# A nanobody against a Corynebacterium YbjN domain

A phenylalanine, flanked by an aspartate and a proline, sits in a loop of our target, a YbjN domain-containing protein from Corynebacterium. Beside it lie strands that mix hydrophobic and charged side chains.

The target: MPELNAVTYARVKDALASVDVELEDIDFPDVGHARLNNIDTFIAVLDNQSVIVRAEYPLESLEGPWFAACNHFNARLHGVKAVVATSGDTHGLRTESEFPVSAYMSDAQLQESLEIRIDLVLAGMKALQDLGKK

The starting nanobody: QVQLQESGGGLVQPGGSLRLSCAASGTWPGLPSGGWYRQAPGKERELVASIFMDDYTKYAESVEGRFTISRDNVKNTLYLQMNSLKPEDTAMYYCRDLVTKSWGQGTQVTVSS

Co-folded model of the target and the binder:
């Protein structure tokens, strides 16, 4: 039987390193960053409760149907959410997915969950970008 | 590139309050997370408070319960509310973007009677 262990940030880093994804630590506990397919991607391990995978992509302006594209996205897709995020004069698209980890996981389960969520936020980001350009 | 500008420091009596501000400009995602650090004379710069994803905060034990970090995403500004100030809080306070690791220039806080 595979051993189930608590999910830690160190295990997340190890699982991703095994598929050549290197997380760089940021100056916040248990959060890493990587640029994947030219998209800034963040992975956070929150209090042994969940892992959050978030992709962010800058927008030069809010011209275009970005809010409507996010609404269309959220109405049709499961397991991932999309928003327009703003901070001052800066704008971006954000896709985000979360999975619970309080029940412990094997290494194989953790790796599969991370890969699924990363694929989902990255493919979701590309789909969102395509929707907003039409 | 994130550019950071602190303000709000000054001279205050023990038990007083100050609110520090850090205005950020630059490209997204320049401030999805941010932090406040401080450096007293002759000491190393130390973390005071940090915030990630607007909801996830960490504080140094010496300031917990007295200081509150927050973000105004509309103004792209990071705040540090400092209450019940003590002489040991005297330091130069710096804001930092936790992703790009950029620093502000600092604002002096002096707590003395």
């Amino acid at each position: 039987m595979p051993e189930l262990n608590a999910v830690t940030y160190a295990r997340v880093k190890d699982a991703l390193a095994s598929v050549d994804v290197e997380l760089e630590d940021i100056d916040f506990p248990d959060v890493g960053h990587a640029r994947l397919n030219n998209i800034d991607t963040f992975i956070a391990v929150l209090d042994n409760q969940s892992v959050i995978v978030r992709a962010e992509y800058p927008l030069e302006s809010l011209e275009g149907p970005w809010f409507a594209a996010c609404n269309h996205f959220n109405a049709r897709l499961h397991g991932v959410k999309a928003v327009v995020a703003t901070s001052g004069d800066t704008h971006g698209l954000r896709t985000e997915s979360e999975f619970p980890v309080s029940a412990y996981m094997s290494d194989a389960q953790l790796q599969e969950s991370l890969e699924i969520r990363i694929d989902l936020v990255l493919a979701g980001m590309k789909a969102l970008q395509d929707l907003g350009k039409k | 590139q994130v550019q950071l500008q602190e303000s709000g420091g000054g001279l205050v009596q023990p038990g007083g309050s100050l609110r520090l501000s850090c205005a950020a400009s630059g490209t997204w995602p320049g401030l999805p997370s941010g932090g406040w650090y401080r450096q007293a004379p002759g000491k190393e710069r130390e973390l005071v408070a940090s915030i990630f994803m607007d909801d996830y905060t960490k504080y140094a034990e010496s300031v917990e319960g007295r200081f509150t970090i927050s973000r105004d995403n509309v103004k792209n500004t990071l705040y540090l509310q400092m209450n019940s100030l003590k002489p040991e809080d005297t330091a130069m306070y710096y804001c930092r973007d936790l992703v790009t690791k950029s620093w502000g220039q600092g604002t002096q806080v002096t707590v003395s009677s």

Every structure, gain, loss and tie here is a computational estimate, not a measurement. Nanobody residues are numbered sequentially. Each design mutates the baseline, the best binder so far.

## CDR2 and the target loop

Following D54E and K58Y, how does the binder compare with the start, where neither CDR2 residue has reliable contacts because the pose is uncertain? It is predicted to bind better and becomes the baseline. E54 forms a salt bridge with target R94, and Y58 packs against target F28 and P29. Longer reach and an aromatic face may both help, but their effects cannot be separated.

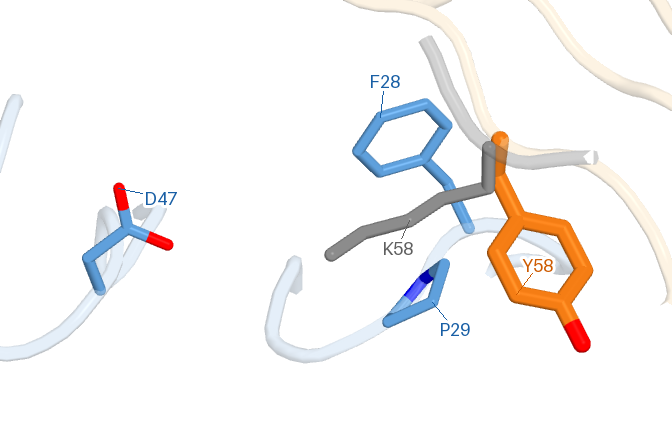
K58Y near target F28, P29 and D47, with the old side chain gray, the new one orange and target residues blue. Throughout, dashed lines are the polar contacts of just the one model drawn; only those that persist from model to model count as bonds in the text.

## CDR1 and the strands

What would you expect from W28I and P29L? Binder W28 lies across target E56, P58, A85 to S87 and T90 to G92, while binder P29 grazes E56. Expect weaker binding, so the baseline stays. I28 only brushes target T90, and L29 skims D40 and E56. The binder's E54 salt bridge also disappears. Losing tryptophan's broad ring is a plausible cause, though both mutations may contribute.

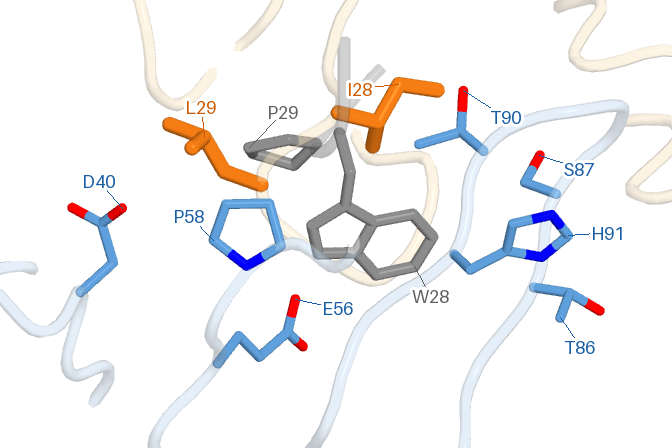
W28I and P29L near target D40, E56, P58 and S87.

Is P32V, at a CDR1 position without steady target contact, predicted to bind more strongly? Yes, it appears to, and V32 is carried forward. The valine lightly touches target E56, S87 and R94. Such faint contacts explain little; removing proline's backbone constraint may help the loop settle.

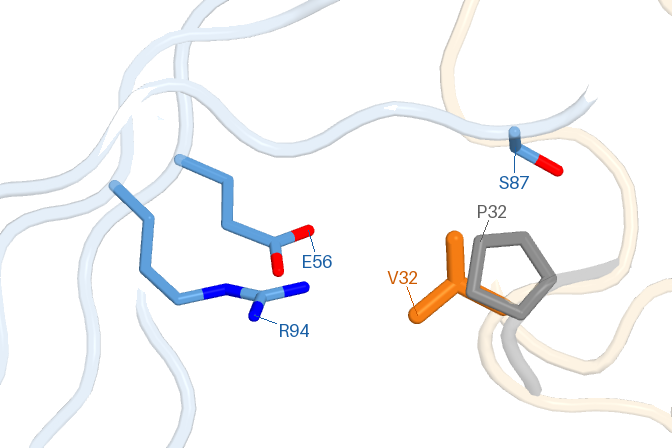
P32V near target E56, S87 and R94.

## Around the target's F28

What might Y56G do to binding, given that this CDR2 tyrosine packs against target F28 and L46? It is predicted to strengthen it greatly, and G56 joins the baseline. Glycine hardly touches F28, but binder D55 gains a salt bridge with target R54, and binder W28 and M53 gain packing against target E56. Less bulk or a freer backbone probably lets the neighbors seat better.

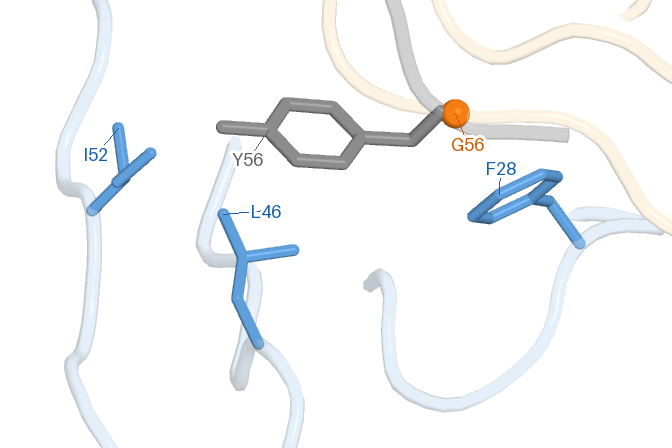
Y56G near target F28, L46 and I52.

Would I51Y, replacing a CDR2 residue that just grazes target F28, loosen the binder's grip? Yes, the modelled grip loosens sharply, and I51 stays. Tyrosine also just grazes F28, and binder W28 gains a hydrogen bond to target E56, so the contacts do not explain the loss. Position 51 usually faces a nanobody's core, where tyrosine may fit poorly.

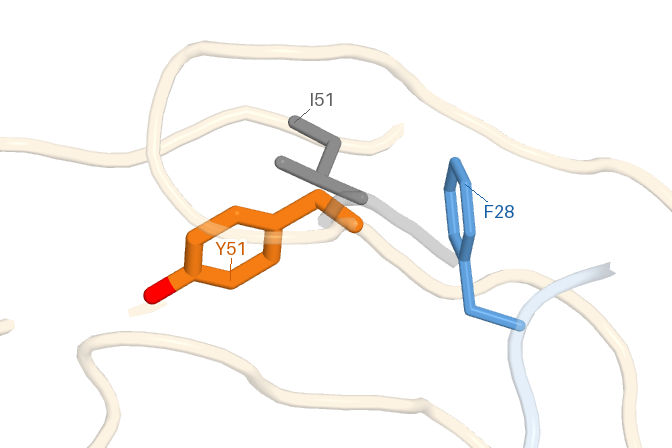
I51Y near target F28.

Would F52W strengthen the grip of a CDR2 residue nestled against target I26, F28, V31 and F42? No, it weakens predicted binding and is dropped. Tryptophan keeps the first three contacts but trades F42 for A44. This hydrophobic patch seems to suit phenylalanine's size and shape.

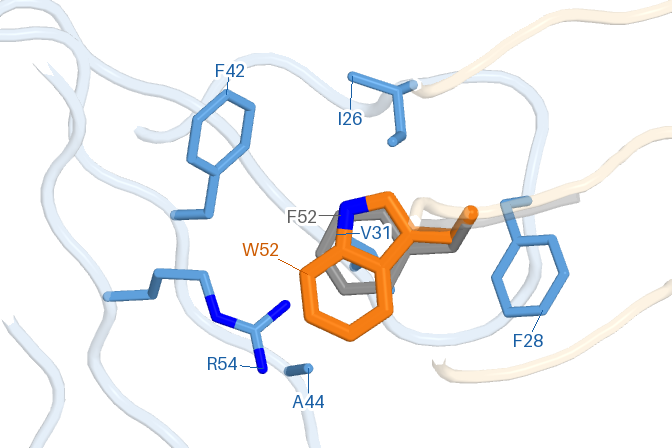
F52W among target I26, F28, V31, F42 and A44.

How does the binder fare after S50L and F52L, which replace that same phenylalanine and a serine hydrogen-bonded to the backbone of target D27? It is predicted to bind far worse than the baseline, with no dependable pose. Leucine offers neither serine's hydroxyl nor phenylalanine's flat ring, and either loss could matter.

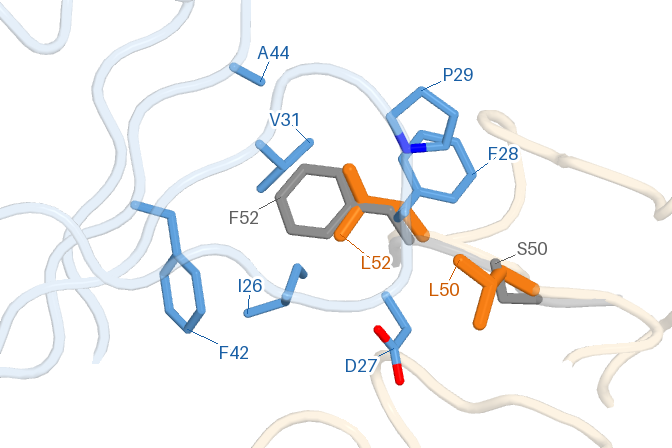
S50L and F52L, laid onto the earlier design's pose, near target I26, D27, F28 and F42.

## The strand face and its charges

What would you expect from G26Q and W28I in CDR1, where glycine brushes target T90 and tryptophan covers the strands? Expect much weaker binding. Q26 finds no steady partner, I28 barely reaches T90, and framework residues R71 and N76 lose their hydrogen bonds to target S87. The smaller side chain at 28 is again a suspect, though losing glycine may also distort the loop.

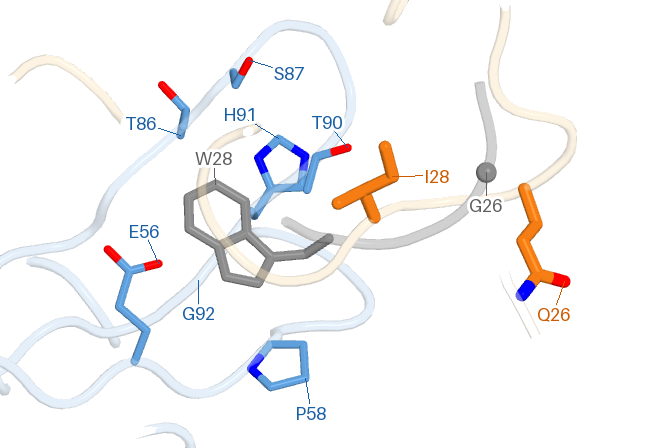
G26Q and W28I near target E56, P58, S87 and T90.

Is a design with W28I and D55R predicted to bind more strongly, once the tryptophan's packing and the aspartate's salt bridge to target R54 are both altered? No, it appears far weaker. I28 packs only against target P58, and R55 skims target I52. Binder E54 now pairs with R54, but that apparently cannot offset a smaller footprint and a positive charge placed near an arginine.

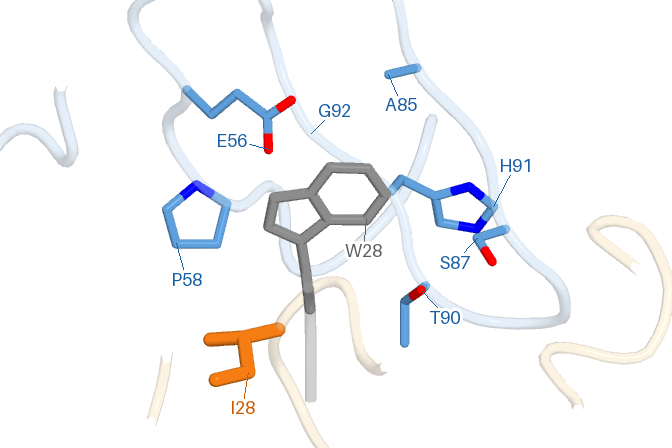
W28I near target E56, P58, A85 and T90.

## CDR3 and the target's E24

What might K101H do, given that this CDR3 lysine forms a salt bridge with target E24? It probably weakens binding in the model, so K101 stays. Histidine makes no lasting contact, likely because it is shorter and mostly uncharged at neutral pH.

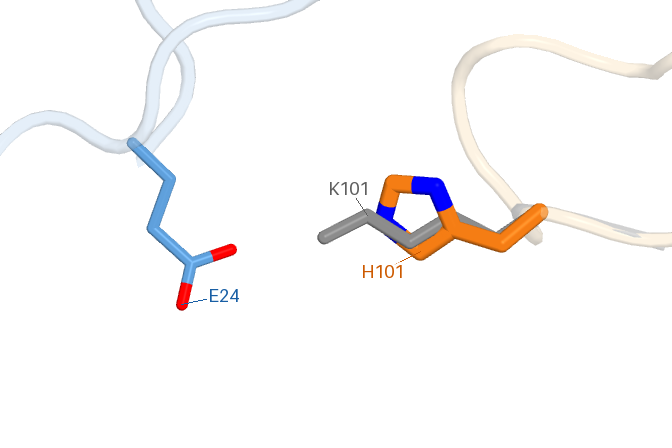
K101H near target E24.

## Side chains in CDR1 and CDR2

Would the binder lose grip with W28Y and E54L, which replace the strand-covering tryptophan and the glutamate paired with target R94? Yes, its predicted grip loosens greatly. Y28 keeps most of the packing and hydrogen-bonds to target E56, while L54 has no steady contact. That makes the lost salt bridge a likely contributor, although the smaller ring may cost something too.

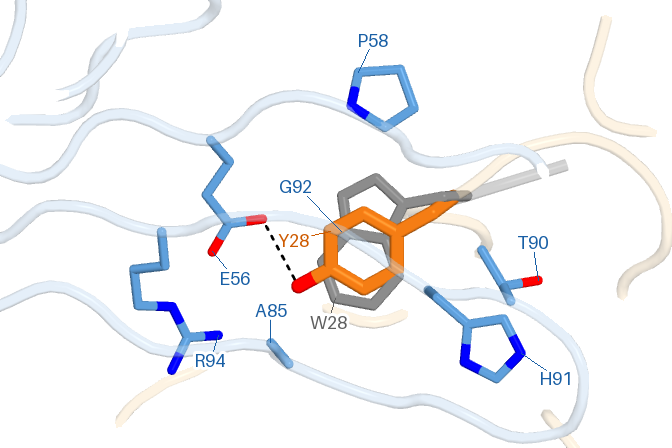
W28Y near target E56, P58, H91 and R94.

Would T27I and Y58A strengthen the grip, where binder T27 brushes target T90 and binder Y58 rests on target F28 and P29? No, computed binding falls steeply. I27 grazes target P58 and T90, and A58 still touches both of tyrosine's partners, so the contacts do not explain the drop. Alanine presumably buries less surface, but neither mutation is tested alone.

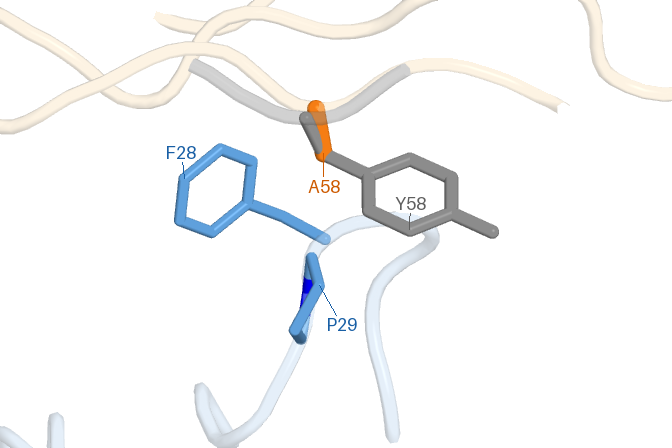
Y58A beside target F28 and P29.

## CDR3 and the target's D27

Following L98R, which replaces a leucine packed against target D27, how does the binder compare with the baseline? It is predicted to bind far worse, and its pose becomes uncertain. Arginine beside aspartate sounds attractive, but binder R96 already pairs with D27, and another long, charged side chain may crowd the spot.

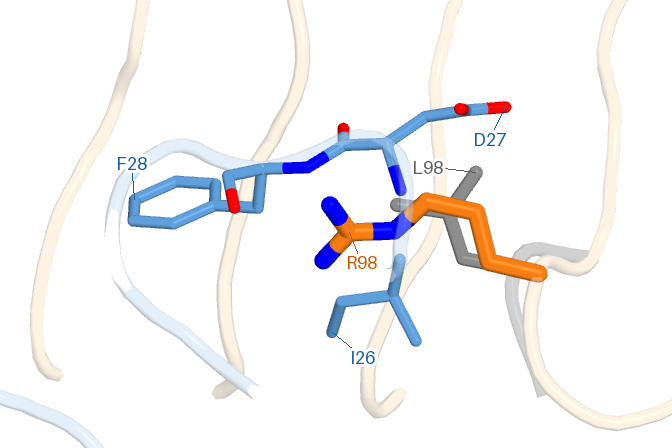
L98R near target I26, D27 and F28.

What would you expect from R96T, which removes that salt bridge to target D27? Expect roughly unchanged binding, so the baseline keeps R96. T96 has no steady contact, but binder K101 switches from target E24 to D27, and binder V99 gains packing against target H33. These shifts may compensate.

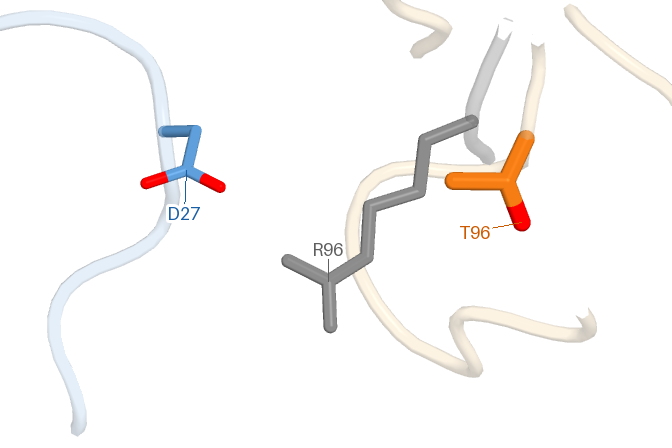
R96T near target D27.

## The glycines of CDR1

Is G30M, at a glycine whose backbone hydrogen-bonds to target S87, predicted to bind more strongly? No, it appears much weaker. Methionine packs against target E56 and P58, while binder W28 loses its packing on target E56, S87 and T90. The new side chain seems to compete for the tryptophan's surface.

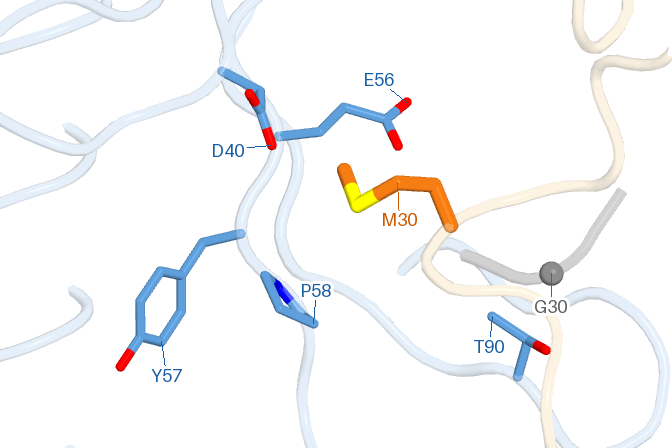
G30M near target D40, E56, P58 and T90, with the old binder laid onto the new pose.

What might G26P do at the glycine that brushes target T90? It is predicted to weaken binding severely. Proline has no steady contact, binder W28 slips off target E56, and binder N76 stops packing against target S87. Both replacements tried here, glutamine and proline, appear in much poorer designs, suggesting that the loop needs glycine's backbone freedom.

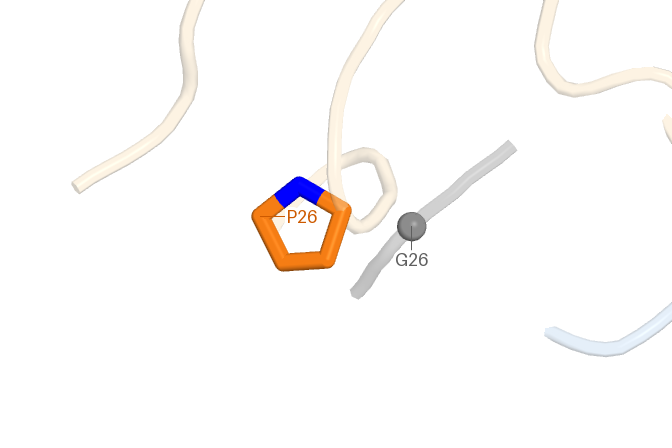
G26P, with no target residue close enough to be drawn.

## The whole interface

The best design carries P32V, D54E, Y56G and K58Y. It has a confidently modelled interface and is predicted to bind far better than the start.

Its sequence: QVQLQESGGGLVQPGGSLRLSCAASGTWPGLVSGGWYRQAPGKERELVASIFMEDGTYYAESVEGRFTISRDNVKNTLYLQMNSLKPEDTAMYYCRDLVTKSWGQGTQVTVSS

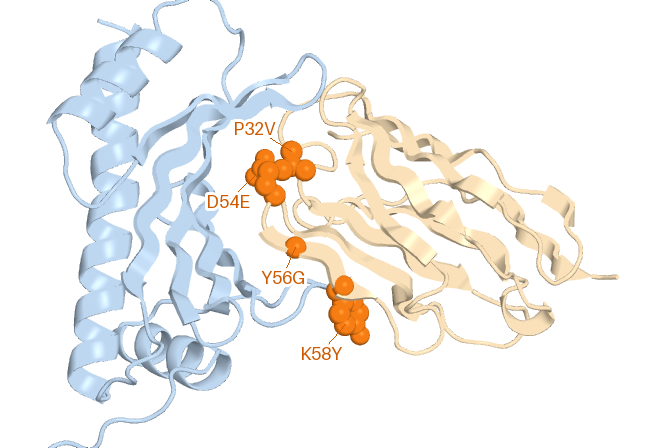
The final complex, with the target pale blue, the binder pale orange and side chains that differ from the start as orange spheres.

The predictions favor aromatic side chains at three binder positions: W28 across the strands, F52 on the hydrophobic patch around target F28, and Y58 against the target's loop. Binder G30 and framework residues R71, N73 and N76 add hydrogen bonds along target T86 to G88.

They also favor complementary charges: binder E54 and D55 for target R94 and R54, and binder K101 for target E24. Target D27 is held by binder Y37, L47, S50, R96 and L98, of which R96 appears replaceable.

Finally, they favor glycine at binder positions 26, 30 and 56, valine at 32 and isoleucine at 51. The changes to avoid are shrinking W28, resizing F52, putting arginine at 98 and adding bulk where the loops seem to need room.